Scientist: How does an antibody grip a surface where hydrophobic patches sit among charged side chains? The target is a Cohnella helix-turn-helix transcriptional regulator, and the binder is an Fv, numbered sequentially along each chain.

Target: MPATDREIDGAAECQSAIEEVLEVIGGKWSFLVIAHLKGSPVRFNELKRRIAGISTQSLAVFLRQLERSGIVRREVFPTLPVTVEYSLTEKGMDYAGLIEAIRRCGIKWRGGAQ

Starting Fv: VH: DVQLQESGPSLVKPSQTLSLTCSVTGDSITNGFWSWIRKFPGNRLEYMGFVFEEGNTYYNPSLKSRISITRDTSKNQYYLDLNSVTTEDTATYYCANDLLDYWGQGTLVTVSA VL: DIVLTQSPATLSVTPGNSVSLSCRASQSVSKSLHWYQQKSHESPRLLIKYASKLASGIPSRFSGSGSGTDFTLSINSVETEDFGMYFCQQGYDGPFTFGGGTKLEIK

Computed backbone of the complex, before any changes:
Amino acid sequence: MPATDREIDGAAECQSAIEEVLEVIGGKWSFLVIAHLKGSPVRFNELKRRIAGISTQSLAVFLRQLERSGIVRREVFPTLPVTVEYSLTEKGMDYAGLIEAIRRCGIKWRGGAQ
Amino acid sequence: DVQLQESGPSLVKPSQTLSLTCSVTGDSITNGFWSWIRKFPGNRLEYMGFVFEEGNTYYNPSLKSRISITRDTSKNQYYLDLNSVTTEDTATYYCANDLLDYWGQGTLVTVSA
Amino acid sequence: DIVLTQSPATLSVTPGNSVSLSCRASQSVSKSLHWYQQKSHESPRLLIKYASKLASGIPSRFSGSGSGTDFTLSINSVETEDFGMYFCQQGYDGPFTFGGGTKLEIK
């Protein structure tokens, strides 16, 4: 049977929500950046040091995108000089869990499907 | 609403240092990183670099050691210094925010003897 | 550096007709491809972000598509205020780079 208008609307909303998640997860540095923020708050230079091969520009751009998406929290502390730390939001922790599940699934089935 | 405004000289002699100021209102320059871009005659755009936190900068390799971008958070301003200019540095210079969704109005700098 | 090649260099169109502008990247930039309009004596204006997302305040006659290396900006029913320069820009890796531009002019 063809889907009703209500069912089509619900499917479109679900598909849109999935696409938003996939856009974040599909980023070149998504796995590494989110994984390294999962623990404790991290300063920019430490995060850059932890992610081999990432440039200053790439990390700065990607962190800003994650901040605007509500995944990363950026906190400014009144030290001299000013200290800025990055951590995951509640939304960011959900994404970290999803990324870990995807990683585990990928490793488990690697080579088994072929 | 974020606004950026370039200021500085419009004429610079060859071999001198081109120095520009970007004044930012509506946001703190401690939020994100802050860029300089230039547009040459003939409509070619070049991303020059940015200033960020913890002494981090990024400079386009095409500019190598000629460029310096600094900031003063107390004035909410950031600066471009381009050393040893030639006539090939004649361009309209823009400041812009990190994701390039807010731009200044641009300032034409002519390098001429 | 990631090279962005825009075509055509100039596009002549009668108002009311639709056009498409092309941007090709020398390597994949995923969806990190943005489109700007620049009219004479103005600063660049963001039209499309992340290949297909319309920027705030931009008319719906503008749309974008593509991923990876091939991207298109479409203008449905061109209006006289749409004439000017159009640039693509990648923010994926290395220094941000811009395409050489497409001039949209009245036919």

Colleague: Every structure and binding change here is computed, with nothing measured. Binder residues carry VH or VL; all others are the target's.

Scientist: The first candidate combines VH p.Asn56Asp and p.Leu99Phe. The asparagine touches Phe44 and hydrogen-bonds to Asn45; the leucine lies against Arg64, Gln65 and Arg68. Does the pair reduce affinity?

Colleague: No, predicted affinity stays about level, so the starting design remains the incumbent, our best so far. The aspartate keeps Asn45 but loses Phe44, and the phenylalanine meets the same neighbours, apparently adding little.

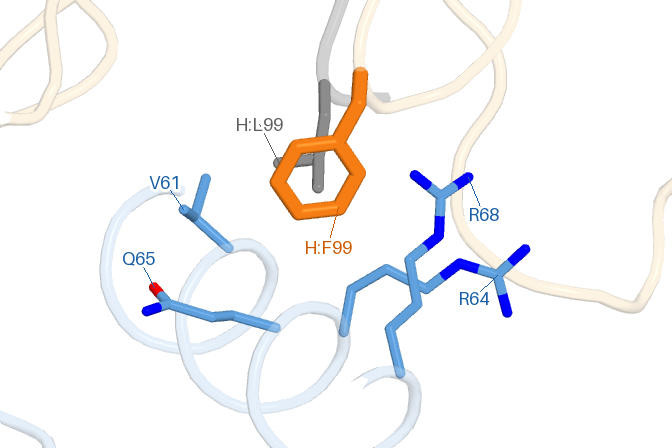
VH p.Leu99Phe is shown with the old side chain gray, the new orange, and target Val61, Arg64, Gln65 and Arg68 blue. Here and below, any dashes link polar atoms that lie close in one sampled model; only those that persist from model to model count as bonds in the text.

Scientist: VH Asn31 hydrogen-bonds to Arg74, and VH Asp98 forms salt bridges with Arg64 and Arg68. With VH p.Asn31Tyr and p.Asp98Arg, does the binder hold on as well?

Colleague: No, it is predicted to hold far less well, and no reliable bound arrangement emerges. Placing arginine beside arginines probably causes repulsion, though the tyrosine may share the blame.

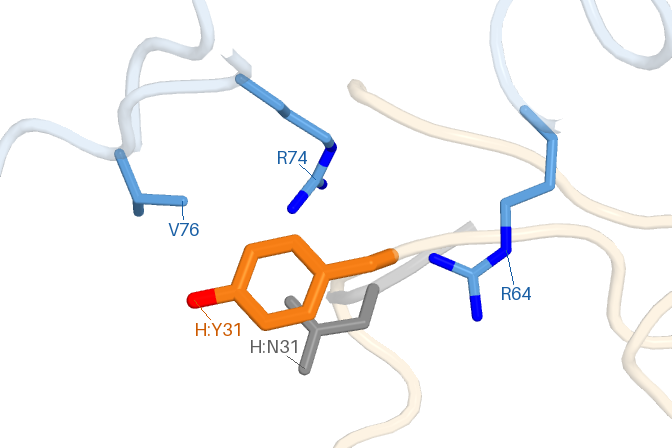
VH p.Asn31Tyr is overlaid on the earlier pose beside Arg64, Arg74 and Val76.

Scientist: VL Pro95 only grazes Gln57. What does VL p.Pro95Tyr bring?

Colleague: Improvement, predicted to be large, making this the incumbent. The tyrosine rests against Gln57 and hydrogen-bonds to Ser55, so its ring and hydroxyl seem to reach polar surface that proline cannot. VL Asp93 also trades its Lys28 salt bridge for packing there and a backbone hydrogen bond with Ser58.

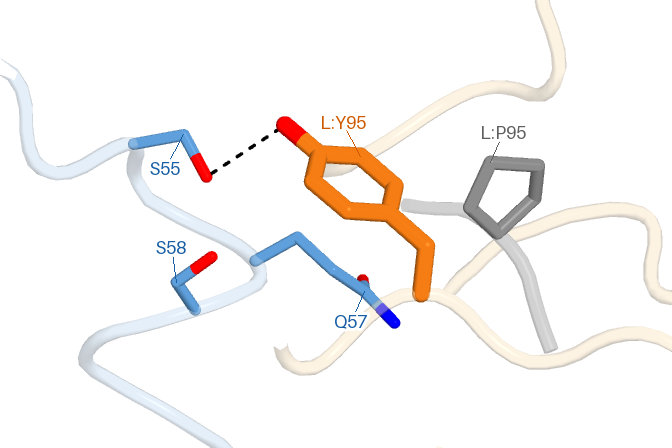
VL p.Pro95Tyr appears in the new pose with Ser55, Gln57 and Ser58.

Scientist: VH Phe33 covers Ala60 and Val61, while the VL Gly94 backbone hydrogen-bonds to Gln57. Any penalty from VH p.Phe33Tyr with VL p.Gly94Pro?

Colleague: Yes, a large computed penalty. The tyrosine keeps those contacts and the proline meets Gln57, Ser58 and Val61, but VH Asp101 loses its Arg68 salt bridge and VL Tyr92 leaves Lys28. Either replacement could be disturbing the wider fit.

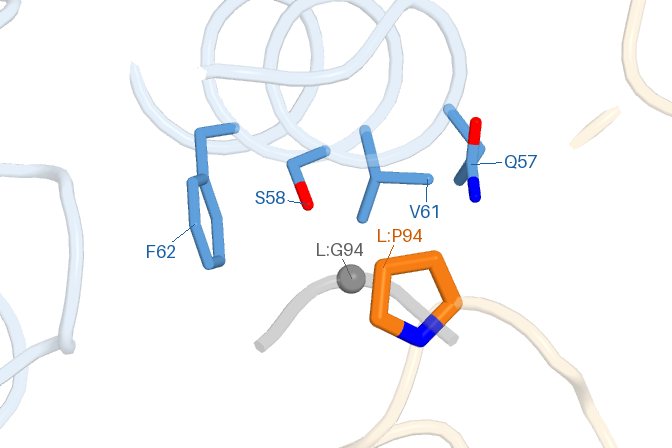
VL p.Gly94Pro is drawn with Gln57, Ser58, Val61 and Phe62.

Scientist: VH Gly32 scarcely reaches Arg64 and Arg74. Is binding diminished by VH p.Gly32Asp?

Colleague: Yes, greatly, in the prediction, despite a new salt bridge to Arg64. VH Glu54 loses contacts with Asn45, and VH Asn56 with Thr56. Perhaps accommodating a side chain here displaces the neighbouring loop.

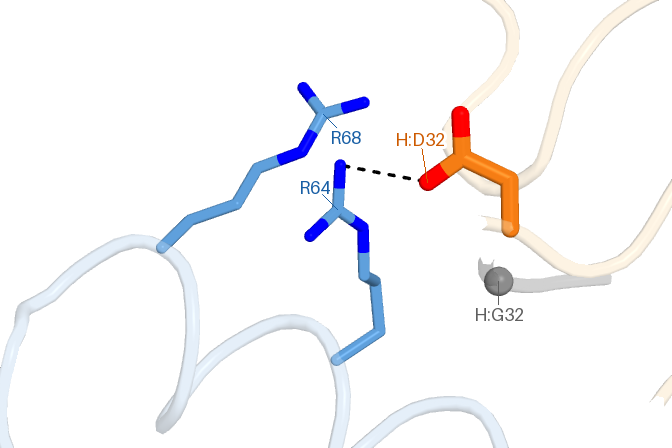
VH p.Gly32Asp sits beside Arg64 and Arg68.

Scientist: Take VL p.Gly94Pro alone, where the glycine backbone bonds to Gln57. Does it bind more or less avidly?

Colleague: Far less avidly, as modelled. Proline keeps that bond and packs against Gln57, but VL Tyr95 loses Ser55, and VL Asp93 loses its Ser58 bond and Lys28 packing. The loop probably needs glycine's backbone freedom to position these neighbours.

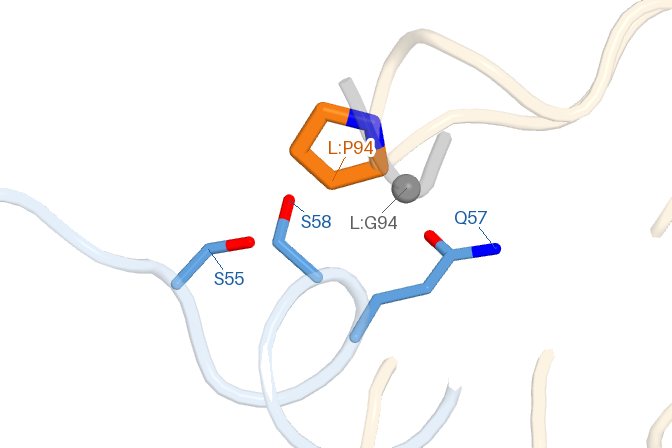
VL p.Gly94Pro appears in the new pose with Ser55, Gln57 and Ser58.

Scientist: VH p.Phe33Gln replaces the ring on Ala60 and Val61, and VL p.Tyr95Pro removes the one contacting Ser55 and Gln57. Together, do they reduce affinity?

Colleague: Yes, predicted affinity falls sharply. The glutamine hydrogen-bonds to the Ala60 backbone but leaves Val61, and the proline hardly reaches Gln57. Undoing the earlier gain could explain the fall, so glutamine's own effect is unclear.

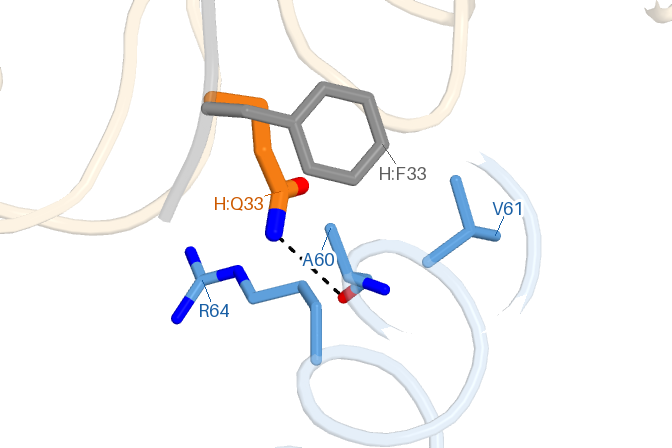
VH p.Phe33Gln is shown with Ala60, Val61 and Arg64.

Scientist: VL Tyr92 and VL Asp93 both lean on Lys28, and the latter's backbone bonds to Ser58. Does a candidate with VL p.Tyr92Arg and p.Asp93Glu hold on as well?

Colleague: No, it is expected to hold less well. Both new residues merely brush Lys28, and VL Tyr95 loses its Ser55 bond. These flexible, charged side chains may cover the lysine poorly, though their effects cannot be separated.

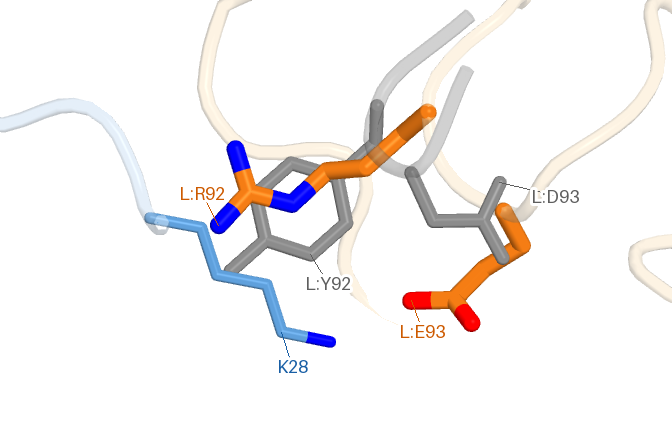
VL p.Tyr92Arg and p.Asp93Glu appear in the new pose near Lys28.

Scientist: Next come VH p.Gly32Ser, where glycine skims Arg64 and Arg74, and VL p.Gly94Lys, where the backbone bonds to Gln57. Their joint consequence?

Colleague: Decline, by prediction. The serine only skims Arg64, while the lysine backbone bonds to Gln57 and Ser58. Despite other new polar contacts, VH Asn31 loses Arg74 and VL Tyr95 loses Ser55. That fits a preference for glycine at either position, without isolating one.

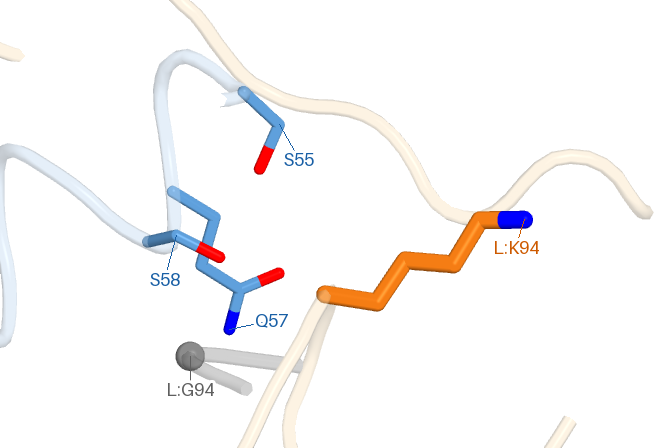
VL p.Gly94Lys appears in the new pose beside Ser55, Gln57 and Ser58.

Scientist: VL Gly91 makes no lasting contact with the target. Any penalty from VL p.Gly91Trp?

Colleague: None; it's a predicted bonus, and this becomes the incumbent. The tryptophan settles against Val61, plausibly burying hydrophobic surface. VL Tyr50 and VL Lys53 also gain packing against Glu23, although VH Glu54 loses contacts with Asn45.

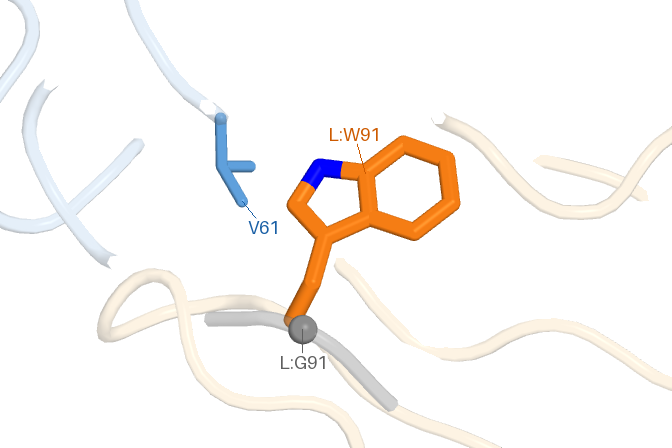
VL p.Gly91Trp is drawn with Val61.

Scientist: VH Phe52 rests on Phe44 and Ala60. Is binding diminished by VH p.Phe52Leu?

Colleague: No, computed binding is essentially undiminished, and the incumbent stays. Leucine gives up Ala60 but keeps Phe44, suggesting that a smaller hydrophobic side chain suffices.

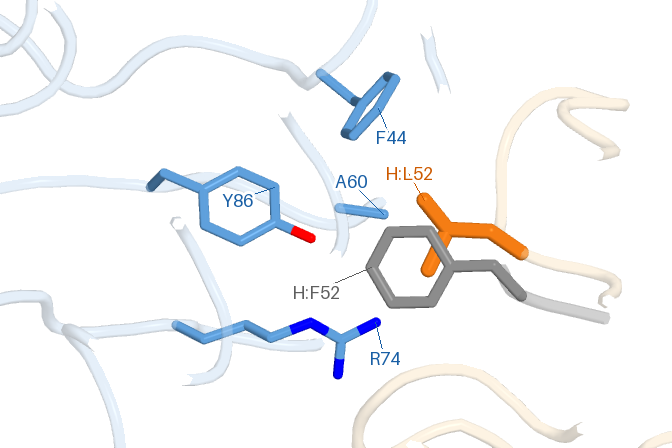
VH p.Phe52Leu is shown among Phe44, Ala60, Arg74 and Tyr86.

Scientist: Now combine VH p.Phe52Leu with VH p.Glu53Leu. The glutamate forms a salt bridge with Arg74, touches Val84 and hydrogen-bonds to Tyr86. Is binding more or less avid?

Colleague: More avid, the prediction says, and both replacements enter the incumbent. VH Leu52 keeps Phe44, VH Leu53 nestles among Val76, Val82 and Val84, and VH Glu54 takes over the Tyr86 bond. Since VH Leu52 alone is neutral, the gain probably comes from matching VH Leu53 to that valine patch, at least in this pairing.

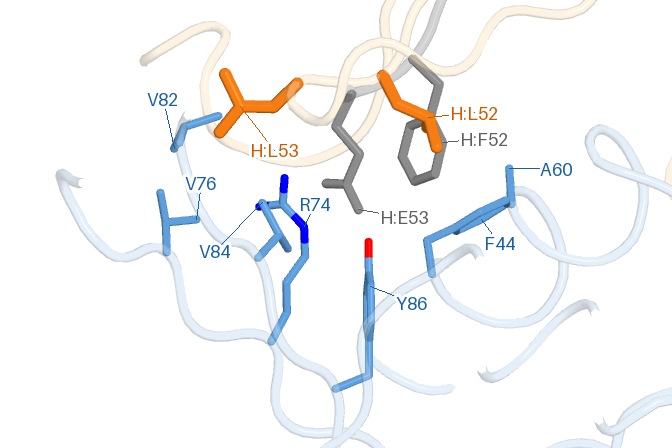
VH p.Phe52Leu and p.Glu53Leu appear with Phe44, Val76, Val82, Val84 and Tyr86.

Scientist: VH Phe50 spans Thr56, Gln57 and Ala60. Does VH p.Phe50Leu reduce affinity?

Colleague: No, it leaves predicted affinity about as is, and the incumbent stands. Leucine retains only Gln57, so the ring's wider reach appears dispensable.

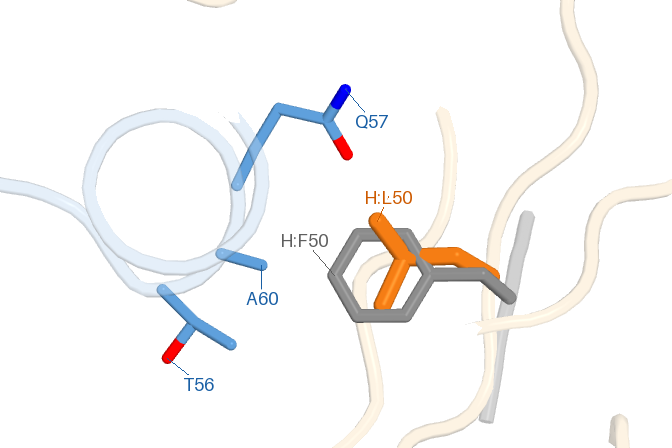
VH p.Phe50Leu sits beside Thr56, Gln57 and Ala60.

Scientist: VL Trp91 now touches Val61 and hydrogen-bonds to Gln65. Does the reversion, VL p.Trp91Gly, still hold on as well?

Colleague: Yes, about as well in the model, although both contacts vanish. VL Asp93 regains packing on Lys28 and VH Glu54 adds some on Tyr86, but the contacts don't clearly explain why tryptophan's earlier advantage fades. The incumbent keeps it.

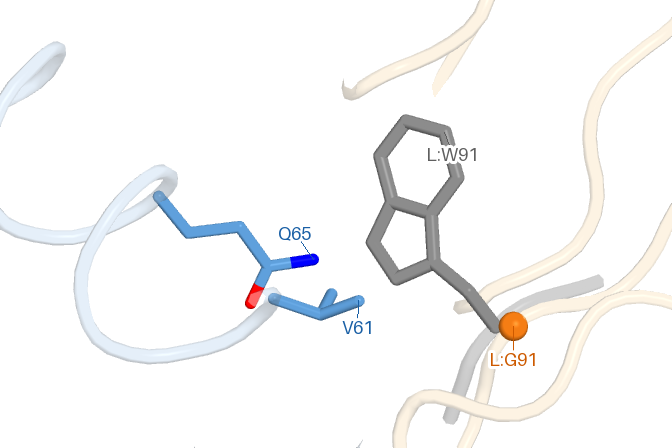
VL p.Trp91Gly is drawn with Val61 and Gln65.

Scientist: VL Tyr92 lies along Lys28. What is the effect of VL p.Tyr92Trp?

Colleague: None to speak of is predicted, so the tyrosine stays. Tryptophan also lies along Lys28, suggesting that either ring can cover the lysine's hydrocarbon stem.

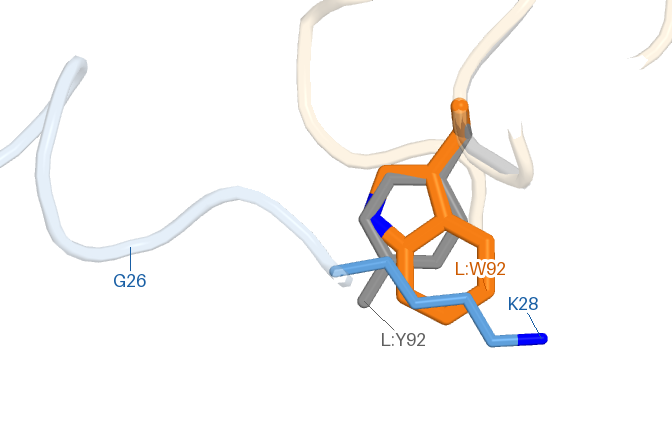
VL p.Tyr92Trp is shown near Gly26 and Lys28.

Scientist: VH Phe33 now contacts Ala60, Val61 and Arg64. Any penalty from VH p.Phe33Ser?

Colleague: Yes, a predicted penalty. Serine makes no persistent contact, and is presumably too small and polar to cover this largely hydrophobic stretch of helix.

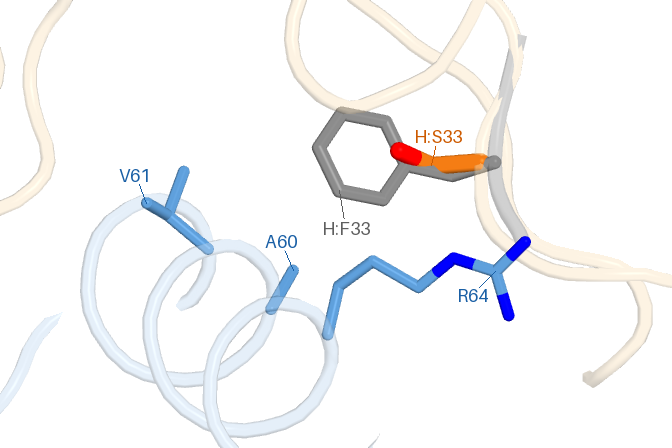
VH p.Phe33Ser appears beside Ala60, Val61 and Arg64.

Scientist: VH p.Phe50Leu replaces the ring on Thr56, Gln57 and Ala60, and VL p.Trp91Phe the one on Val61 and Gln65. Is binding diminished with both?

Colleague: No, modelled binding is roughly undiminished, and the incumbent remains. The leucine keeps Gln57, while the phenylalanine only brushes Gln65. Both positions seem tolerant in this background, as their single replacements suggest.

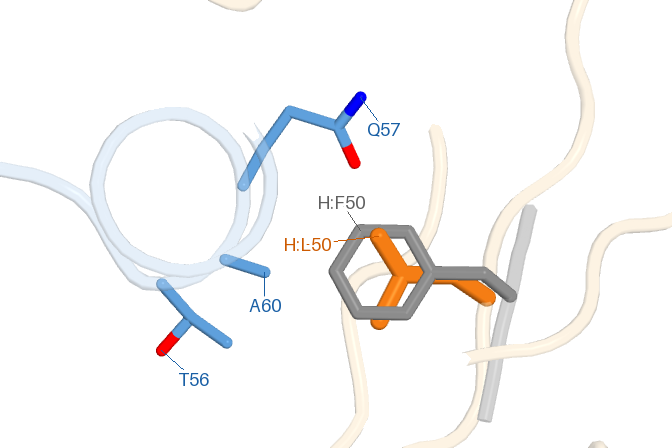
VH p.Phe50Leu is drawn with Thr56, Gln57 and Ala60.

Scientist: Which design comes out best overall?

Colleague: The one carrying VH p.Phe52Leu and p.Glu53Leu with VL p.Gly91Trp and p.Pro95Tyr. It has a confidently modelled interface and is predicted to bind far better than the start.

Final Fv: VH: DVQLQESGPSLVKPSQTLSLTCSVTGDSITNGFWSWIRKFPGNRLEYMGFVLLEGNTYYNPSLKSRISITRDTSKNQYYLDLNSVTTEDTATYYCANDLLDYWGQGTLVTVSA VL: DIVLTQSPATLSVTPGNSVSLSCRASQSVSKSLHWYQQKSHESPRLLIKYASKLASGIPSRFSGSGSGTDFTLSINSVETEDFGMYFCQQWYDGYFTFGGGTKLEIK

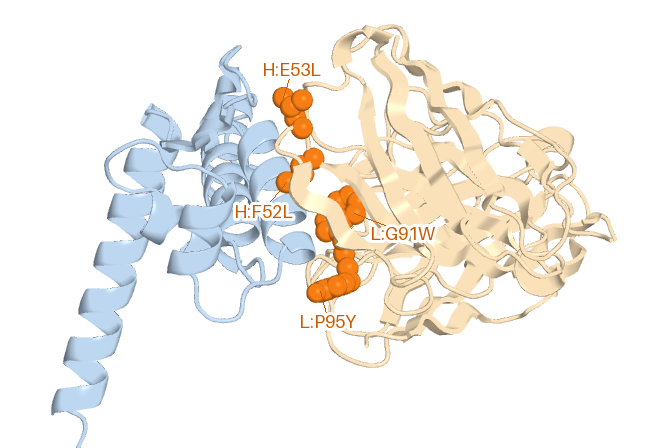
The final complex shows the target in pale blue and the binder in pale orange, with side chains that differ from the start as orange spheres.

Scientist: So what does this target want from a binder?

Colleague: The predictions favor tyrosine at VL 95 to reach Ser55 and Gln57, and leucine at VH 53 for the valine patch, with VH Glu54 engaging Arg74 and Tyr86. They favor keeping an aromatic ring at VH 33 over Ala60 and Val61, another at VL 92 along Lys28, and acidic residues at VH 98 and VH 101 facing the Arg64 and Arg68 pair. Leucine or phenylalanine serves at VH 50 and VH 52, while the benefit of VL Trp91 depends on the background.

They disfavor proline at VL 94, aspartate at VH 32, serine at VH 33 and, less certainly, positive charge at VH 98. Glycine looks safest at VH 32 and VL 94, where a new contact can come at the expense of those that neighbouring residues already make.